Q: The target is an HTH araC/xylS-type domain-containing protein from the Bacteroidota/Chlorobiota group: MIALTGVSASRFVRNYRLEHAHQLLQNKVGTVSEIAYRVGYSSPAYFTKCFTEDYGISPSQVKKEV

The starting antibody Fv, with heavy (HC) and light (LC) chains each numbered sequentially, is: VH: QVQLQESGPGLVKPSETLSLTCTVSGGIFLSKYIRLGWIRQPPGKGLEWIGSISYSRSTYYNPSLKSRVTISVDTSKNQFSLKMNSMTAADTAVYYCARLYLEYRLGSRGRRNSFIVYWGQGTLVTVSS VL: QSALTQPPSVSGAPGQRVAISCTGSSALIGDDNSVHWYQQLPRTAPKLLIYGNSNRRSGVPDRFSGSQSGTSASLVITGLQPEDEADYFCQSTDSSTGAIVFGTGTKVTVL

This is the structural model for those sequences.
């Protein structure tokens, strides 16, 4: 249950989407924009902002490092 | 480009404590999906994971070494350290610092897998009187 | 205790195919973990070749491929080149303990 984990429902959805995106980025299964749309973001720029805030590294940098 | 560099003494006397530091440059030091770790390799032998530390400062140690290992982080210097007590000749090895990435597997019930993207160049530590 | 076992050595002539096996318990190789592969040239640090069973790191030639089935994983080098002469290590994470475990290592010799 979300309340027992210490996160809100919107934060839980954000965590879920960004973790899925992280997997796709590591596995190089699309462009940053394609991955943003696939995991439920309508703005790749907003996706990049959220991902970078939470992970400390940009989606493009994840792909580059692997 | 991310680079890792080990520093510390190359010679340690038996029963003394090894202290090594790793400086991380050219990229993000530590984040939610990155762990920092130490791996060693005795001359002519295989690789042994010593331990890792997460961005939340949780530590993970090889059970066979756990009683004498401490890993810590200094974010102000982009450095992390290894201390290993009670060194013996069996601890003579090349010591590598490492930057580990967490592999996320959606729907998995298992432990987070990790793999090493960046290795330091290694430093030989000899235990001898 | 937990071990990933590799053949000590394999060899092949230039242009040939070699395969390196990596076997372990179901806690080390199975549905809940991935196998990663490293190349170590003489007197150098290991380098990541393959991660997540089969993903090549950027810059790794297509002649390197990885796979996993059951409690076994494999690294295959096709079109063997002299520069492929090195030690190769597999690695996984023990699903029961969280410990990182390396394979015993394989020396590839190019004849």
């Amino acid at each position: 249950m979300i309340a027992l984990t210490g996160v809100s429902a919107s934060r839980f959805v954000r965590n879920y989407r960004l973790e899925h995106a992280h997997q796709l980025l590591q596995n190089k299964v699309g462009t940053v924009s394609e991955i943003a749309y696939r995991v439920g973001y309508s703005s790749p720029a907003y996706f990049t902002k959220c991902f970078t805030e939470d992970y400390g590294i940009s989606p493009s940098q994840v792909k580059k490092e692997v | 480009q991310v680079q890792l560099q080990e520093s510390g003494p190359g010679l340690v006397k038996p029963s003394e404590t090894l202290s090594l530091t790793c400086t991380v440059s050219g990229g993000i030091f530590l984040s939610k999906y990155i762990r920092l770790g130490w791996i060693r390799q005795p001359p002519g032998k295989g690789l042994e994971w010593i331990g890792s530390i997460s961005y939340s400062r949780s530590t993970y140690y090889n059970p066979s070494l756990k009683s004498r290992v401490t890993i810590s982080v200094d974010t102000s210097k982009n450095q992390f350290s290894l201390k290993m007590n009670s060194m013996t000749a069996a601890d003579t090895a090349v010591y590598y610092c490492a930057r580990l990435y967490l592999e996320y597997r959606l729907g998995s019930r298992g432990r987070r897998n990790s793999f090493i993207v960046y290795w330091g160049q290694g430093t030989l530590v000899t235990v001898s009187s | 205790q937990s071990a990933l076992t590799q053949p000590p050595s394999v060899s092949g002539a230039p242009g040939q195919r070699v395969a390196i096996s990596c076997t372990g318990s179901s806690a080390l190789i199975g549905d809940d973990n991935s196998v990663h592969w490293y190349q170590q040239l003489p007197r150098t640090a290991p380098k990541l070749l393959i991660y997540g069973n089969s993903n090549r790191r950027s810059g790794v030639p297509d002649r390197f491929s990885g796979s996993q089935s059951g409690t076994s994983a494999s690294l295959v080098i096709t079109g063997l080149q002299p520069e492929d002469e090195a030690d190769y290590f597999c690695q996984s994470t023990d699903s029961s303990t969280g410990a990182i475990v390396f394979g015993t290592g394989t020396k590839v010799t190019v004849l």

A: All structures and binding effects here, however plausible, are computed rather than measured.

Q: Say whether HC R105S raises predicted binding.

A: It doesn't; predicted binding is flat, so the starting design remains the running best. HC Arg105 only grazes target Gln23, and serine only grazes target Glu19. HC Tyr33 gains packing and a hydrogen bond with that glutamate, without evident benefit.

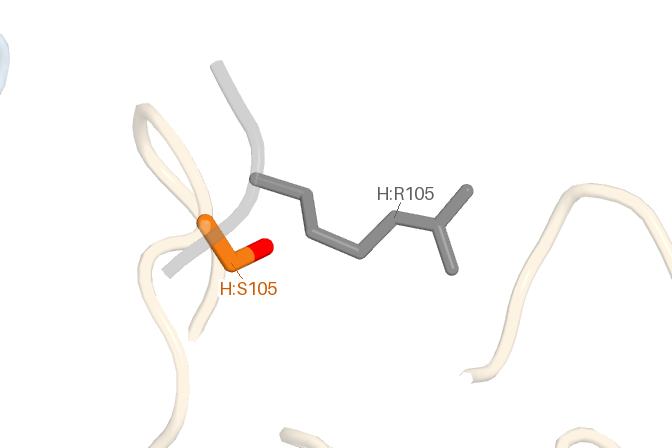
HC R105S, with the old binder laid onto the new pose, the old side chain gray and the new orange; target residues, blue in close-ups, are too distant to appear. In every panel, a dashed line is a polar contact in that particular model; a bond that most other predictions lack is treated as absent in the text.

Q: Are HC Y104S and HC F115L together tolerated without loss of affinity?

A: Yes, with predicted affinity about unchanged, though neither is carried forward. HC Tyr104 packs against and hydrogen-bonds to target Glu19, whereas serine bonds to target Gln23 and, through its backbone, Gln26. HC Phe115 rests on target Gln26 and Val66, while leucine hardly reaches Val66. HC Tyr101 also shifts from target Glu65 to His22. Gains and losses may cancel.

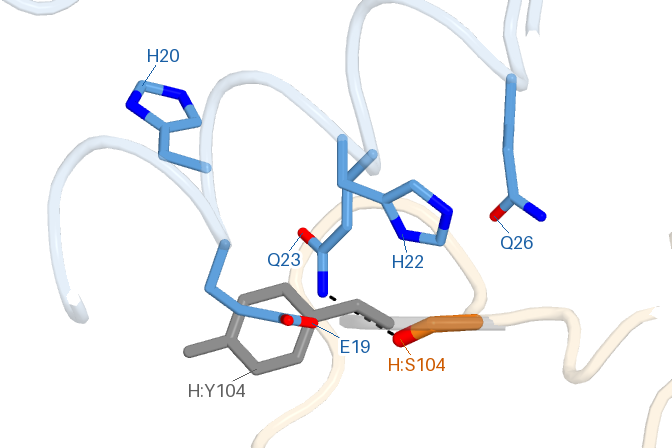
HC Y104S beside target Glu19, His20, His22, Gln23 and Gln26.

Q: In what direction, if any, would HC S31L with HC Y118D move binding?

A: In neither; modelled binding stays put, as does the running best. HC Ser31 hydrogen-bonds to the backbone of target Tyr55, and leucine trades that for packing on target Gly56 and Ile57. HC Tyr118 lies against target Glu65, but aspartate makes no lasting contact, possibly because like charges repel. Either mutation could mask the other's effect.

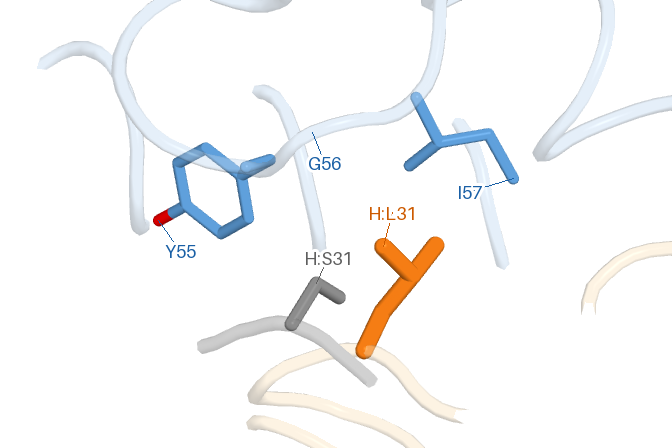
HC S31L beside target Tyr55, Gly56 and Ile57.

Q: I'm tempted to drop the variant with HC I28P and HC Y104V. Would that mean missing a better binder?

A: Yes, keep it; it is predicted to bind far better and becomes the running best. HC Ile28 covers target Gly56 and Ile57, while proline covers Ile57 and Gln61. In CDR-H3, HC Val104 gives up tyrosine's bond to target Glu19 and nestles against the helix at His22, Gln23 and Gln26, with a backbone hydrogen bond to Gln26. HC Tyr101 switches its hydrogen bond from target Glu65 to His22 and packs against His22 and Val62. Compact side chains may let both loops seat more closely, but neither mutation can take sole credit.

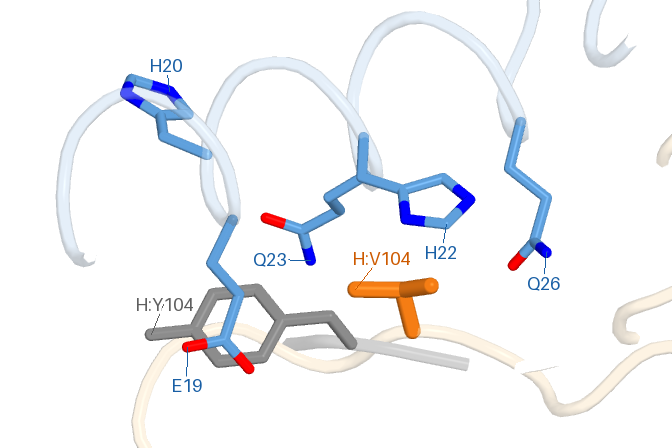
HC Y104V beside target Glu19, His20, His22, Gln23 and Gln26.

Q: Say whether HC R99H raises binding.

A: It doesn't; it lowers predicted binding. HC Arg99 forms a salt bridge with target Glu65, which the shorter, mostly neutral histidine does not replace. HC Tyr101 also loses its bond to target His22. A new salt bridge from HC Arg112 to target Glu19 and a hydrogen bond from HC Tyr118 to target Glu65 apparently cannot compensate.

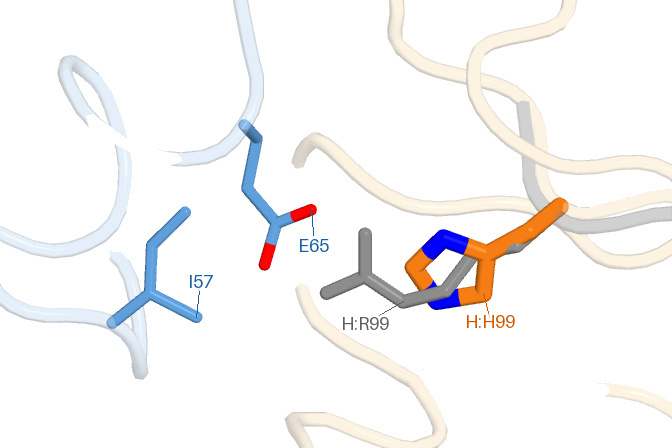
HC R99H with target Ile57 and Glu65.

Q: Are HC R105M and HC L106D tolerated as a pair?

A: No, computed affinity is lost. Methionine drops the faint contacts of HC Arg105. HC Leu106 packs against target Tyr16, Glu19 and His20, whereas aspartate merely brushes Gln23, and HC Tyr101 leaves target His22 and Val62. Replacing a hydrophobic group with an acid near a glutamate is a plausible cause, though it is not isolated.

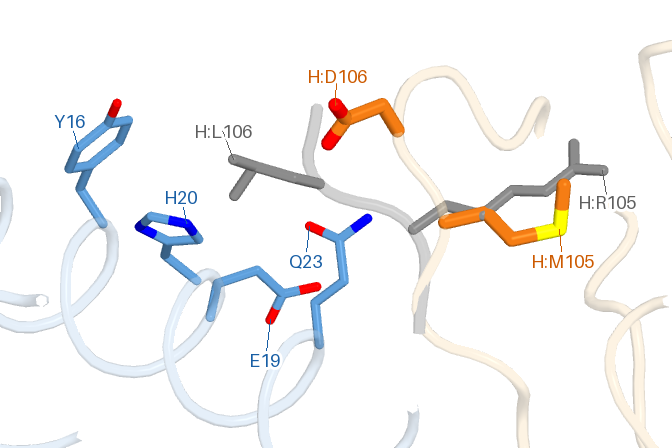
HC L106D and R105M with target Tyr16, Glu19, His20 and Gln23.

Q: Which way, if any, would HC Y33I move binding?

A: It stays put in the prediction, and tyrosine is retained. Isoleucine preserves HC Tyr33's packing on target His22 and Tyr55 and adds Ile57, while HC Leu102 loses its backbone bond to target Gln26. Hydrophobic bulk seems sufficient here, with or without a ring.

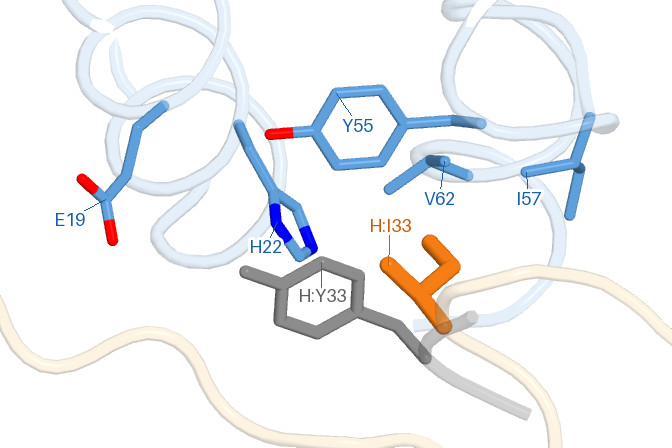
HC Y33I among target Glu19, His22, Tyr55, Ile57 and Val62.

Q: Would dropping HC V104L with HC L106P from the panel mean missing a better binder?

A: No, drop it; predicted binding declines. HC Leu104 keeps valine's backbone bond to target Gln26 and its packing on His22 and Gln23, but no longer packs against Gln26. HC Pro106 abandons target Tyr16, Glu19 and His20, only skimming Gln23, and HC Tyr101 swings from target His22 back to Glu65. The larger leucine or the rigid proline may reshape the loop.

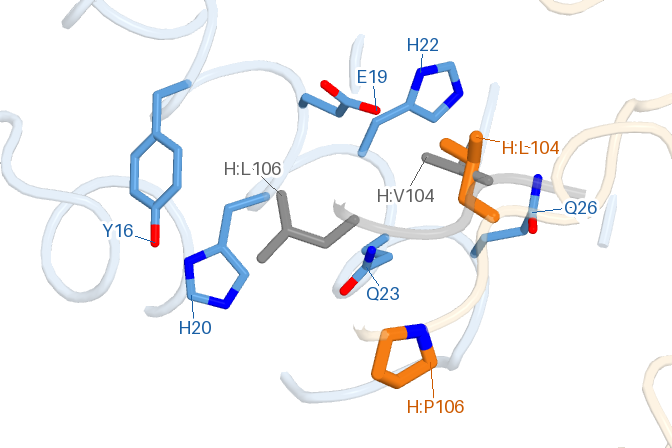
HC V104L and L106P with target Tyr16, Glu19, His20, His22, Gln23 and Gln26.

Q: Say whether HC S31A raises binding.

A: It does in the prediction, and it joins the running best. HC Ser31 bonds to the backbone of target Tyr55 and packs against Gly56, while alanine sits lightly by Tyr55, Gly56 and Ile57. The contacts don't explain the gain; perhaps serine's bond does not repay the cost of stripping water from its hydroxyl.

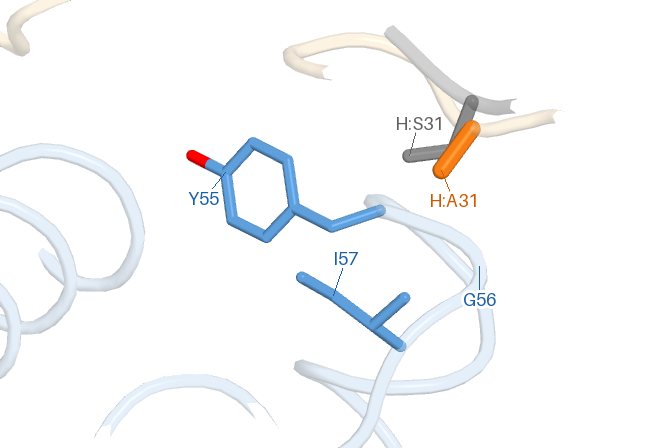
HC S31A beside target Tyr55, Gly56 and Ile57.

Q: Is LC R57K tolerated without loss of affinity?

A: Yes, expected affinity is about the same, and arginine stays. Lysine preserves LC Arg57's hydrogen bond to the backbone of target Glu65 but not its packing on Val66, so either long, basic residue seems to serve. HC Tyr101 moves from target His22 to Glu65, here without apparent cost.

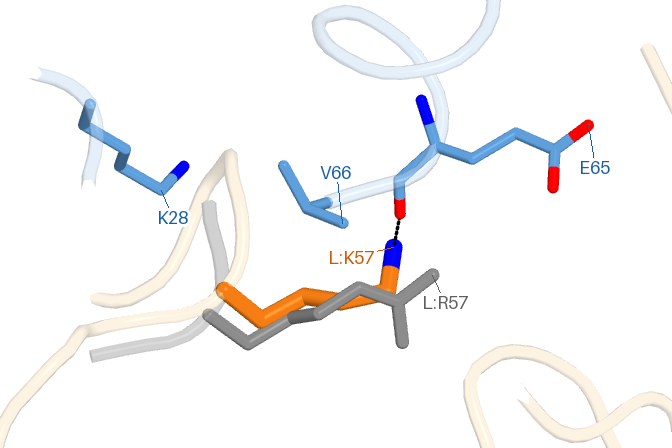
LC R57K with target Lys28, Glu65 and Val66.

Q: In what direction, if any, would HC E103Q move binding?

A: Upward, by prediction, making this the running best. HC Glu103 and its replacement both just brush target Gln26. Nearby, HC Val104 gains packing on target Gln26, HC Tyr101 on target Glu65, and HC Leu106 forms a backbone bond to target Gln23, although HC Lys32 leaves target Tyr55. Removing a negative charge may help the loop settle on a surface bearing glutamates.

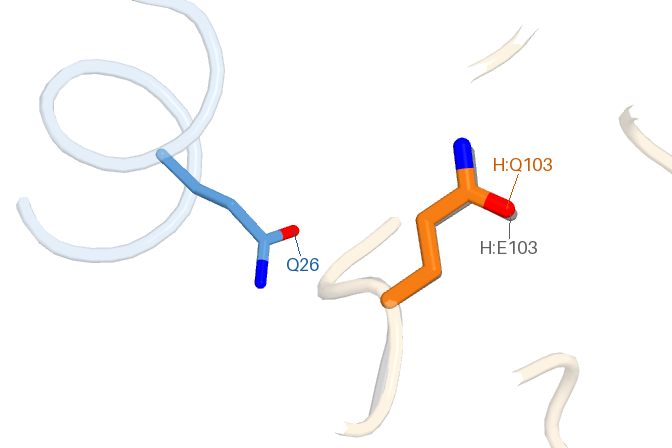
HC E103Q beside target Gln26.

Q: I'm tempted to drop HC Y118N. Would I miss a better binder?

A: Yes, keep it; modelled binding improves, and it is carried forward. HC Tyr118 packs against target Glu65, which asparagine scarcely reaches. HC Lys32 regains target Tyr55, but HC Ile34 and HC Tyr101 lose target Ile57, and HC Leu106 loses its backbone bond. These contacts offer no clear reason, though a small, neutral polar group may suit the glutamate's surroundings better than a ring.

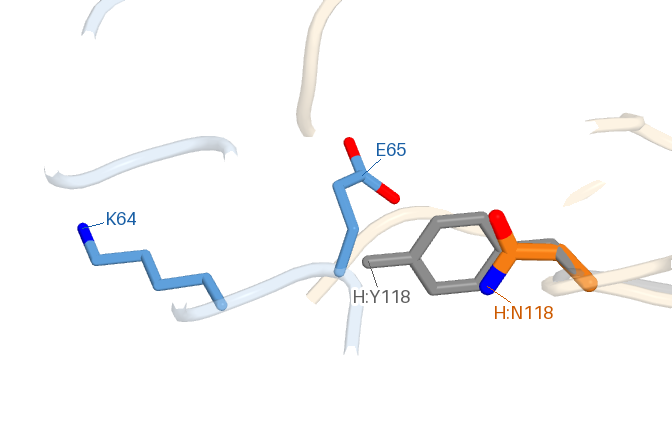
HC Y118N with target Lys64 and Glu65.

Q: Say whether HC P28A raises binding.

A: It doesn't; it lowers predicted binding sharply. HC Pro28 rests on target Ile57 and Gln61, while alanine only grazes Gly56. HC Tyr101 also loses target His22 and Val62. This single mutation shows that proline matters in this design, probably because its ring both supplies packing and stiffens CDR-H1.

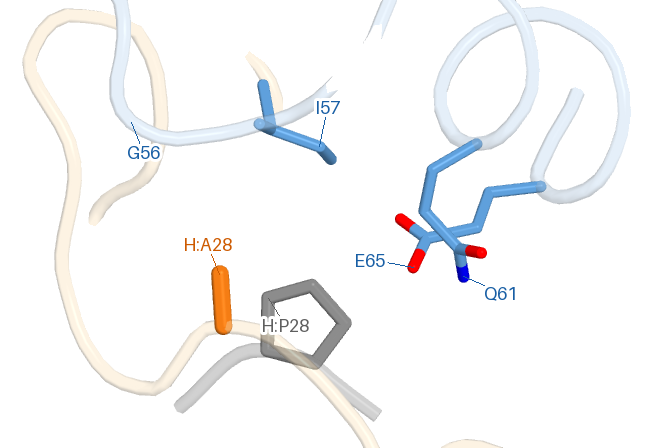
HC P28A with target Gly56, Ile57, Gln61 and Glu65.

Q: Is HC Y101F with HC R105H tolerated without loss of affinity?

A: No, predicted affinity falls. HC Tyr101 hydrogen-bonds to target His22 and packs against His22, Val62, Glu65 and Val66. Phenylalanine, lacking the hydroxyl, keeps Glu65 and Val66 and adds Ile57, but loses His22 and Val62. HC His105 brushes target Gln23 just as arginine does, so the missing hydroxyl is the likelier cause, though unproven.

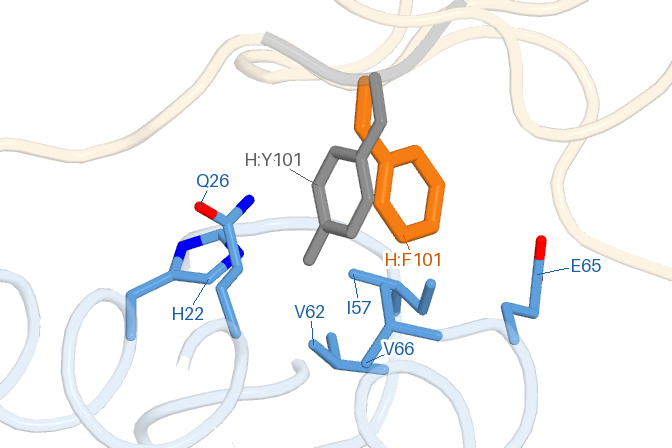
HC Y101F among target His22, Gln26, Ile57, Val62, Glu65 and Val66.

Q: Which way, if any, would HC Y101M with LC S58A move binding?

A: Downward, in the prediction. HC Met101 lies against target Gln26 and Glu65, without tyrosine's hold on His22, Val62 and Val66. LC Ala58 keeps the backbone-to-backbone bond with target Val66 but loses serine's side-chain bonds to target Lys28 and the Val66 backbone. Each mutation removes a bonding hydroxyl, so either could contribute.

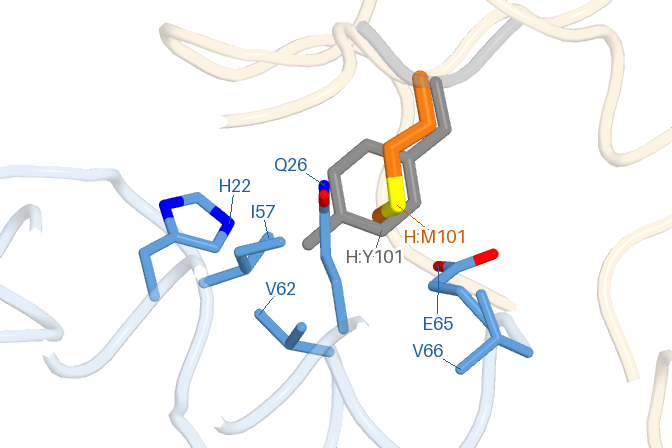
HC Y101M among target His22, Gln26, Ile57, Val62, Glu65 and Val66.

Q: If I drop the variant with HC L102D and HC L106G, do I miss a better binder?

A: No, drop it; computed binding declines steeply, and the antibody adopts a different pose. HC Leu102's backbone bond to target Gln26 and HC Leu106's packing on target Glu19 and His20 both vanish, and neither replacement holds a contact. Added negative charge and glycine's flexibility may together unseat CDR-H3.

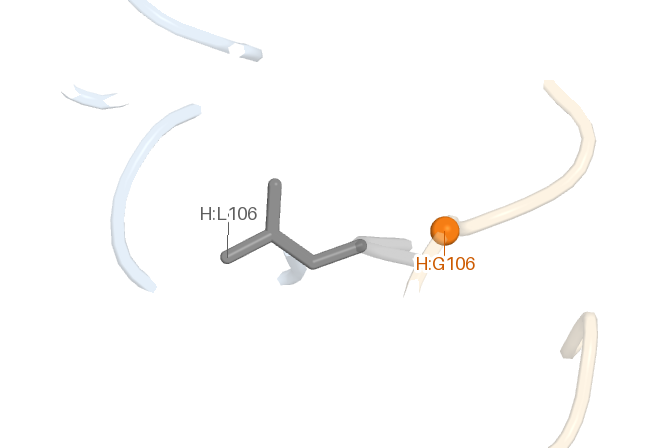
HC L106G, with the old binder laid onto the new pose and no target residue near enough to draw.

Q: Say whether HC R99T with HC Y101F raises binding.

A: It doesn't; it lowers expected binding. HC Thr99 cannot make arginine's salt bridge to target Glu65. HC Phe101 keeps target Glu65 and Val66 but again loses His22 and Val62. Both losses probably count, and a new salt bridge from HC Arg112 to target Glu19 does not rescue the variant.

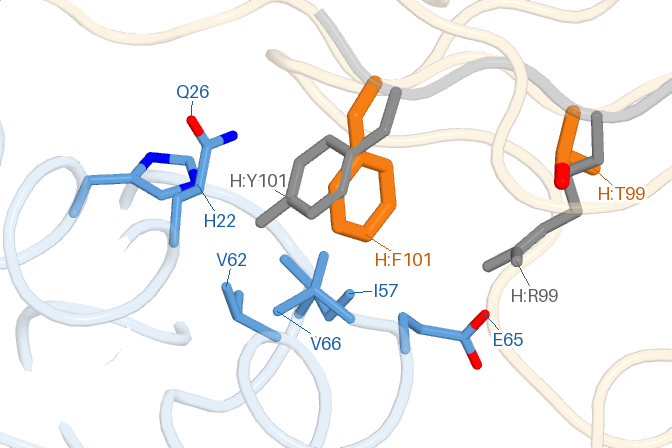
HC Y101F and R99T with target His22, Gln26, Ile57, Val62, Glu65 and Val66.

Q: Which design is best overall?

A: The one carrying HC I28P, S31A, E103Q, Y104V and Y118N, with LC unchanged. It is predicted to bind far better than the start, through a confidently modelled interface: VH: QVQLQESGPGLVKPSETLSLTCTVSGGPFLAKYIRLGWIRQPPGKGLEWIGSISYSRSTYYNPSLKSRVTISVDTSKNQFSLKMNSMTAADTAVYYCARLYLQVRLGSRGRRNSFIVNWGQGTLVTVSS VL: QSALTQPPSVSGAPGQRVAISCTGSSALIGDDNSVHWYQQLPRTAPKLLIYGNSNRRSGVPDRFSGSQSGTSASLVITGLQPEDEADYFCQSTDSSTGAIVFGTGTKVTVL

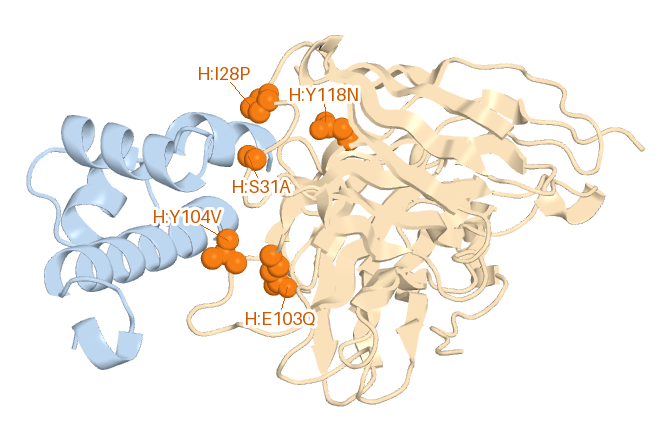
The final complex, with the target pale blue, the binder pale orange and side chains that differ from the start as orange spheres.

Q: What does this target want from a binder?

A: The predictions favor proline at HC 28 against target Ile57 and Gln61, and arginine at HC 99 paired with target Glu65. On evidence from paired mutations, they also favor tyrosine at HC 101 reaching target His22, compact valine at HC 104 against the target helix from Glu19 to Gln26, and leucine at HC 106 over target Glu19 and His20. Around these, HC Leu102, HC Phe115 and LC Tyr51 hold target Gln26, while LC Asn55 through Ser58 hydrogen-bond to target Asn27, Lys28, Glu65 and Val66.

At the rim, the predictions favor modest, neutral side chains: alanine at HC 31, glutamine at HC 103 and asparagine at HC 118. HC 33, HC 105 and LC 57 tolerate some change. They disfavor trimming HC Pro28, breaking HC Arg99's salt bridge, and variants that remove HC Tyr101's hydroxyl or replace the CDR-H3 leucines with aspartate, proline or glycine, even when new contacts form elsewhere.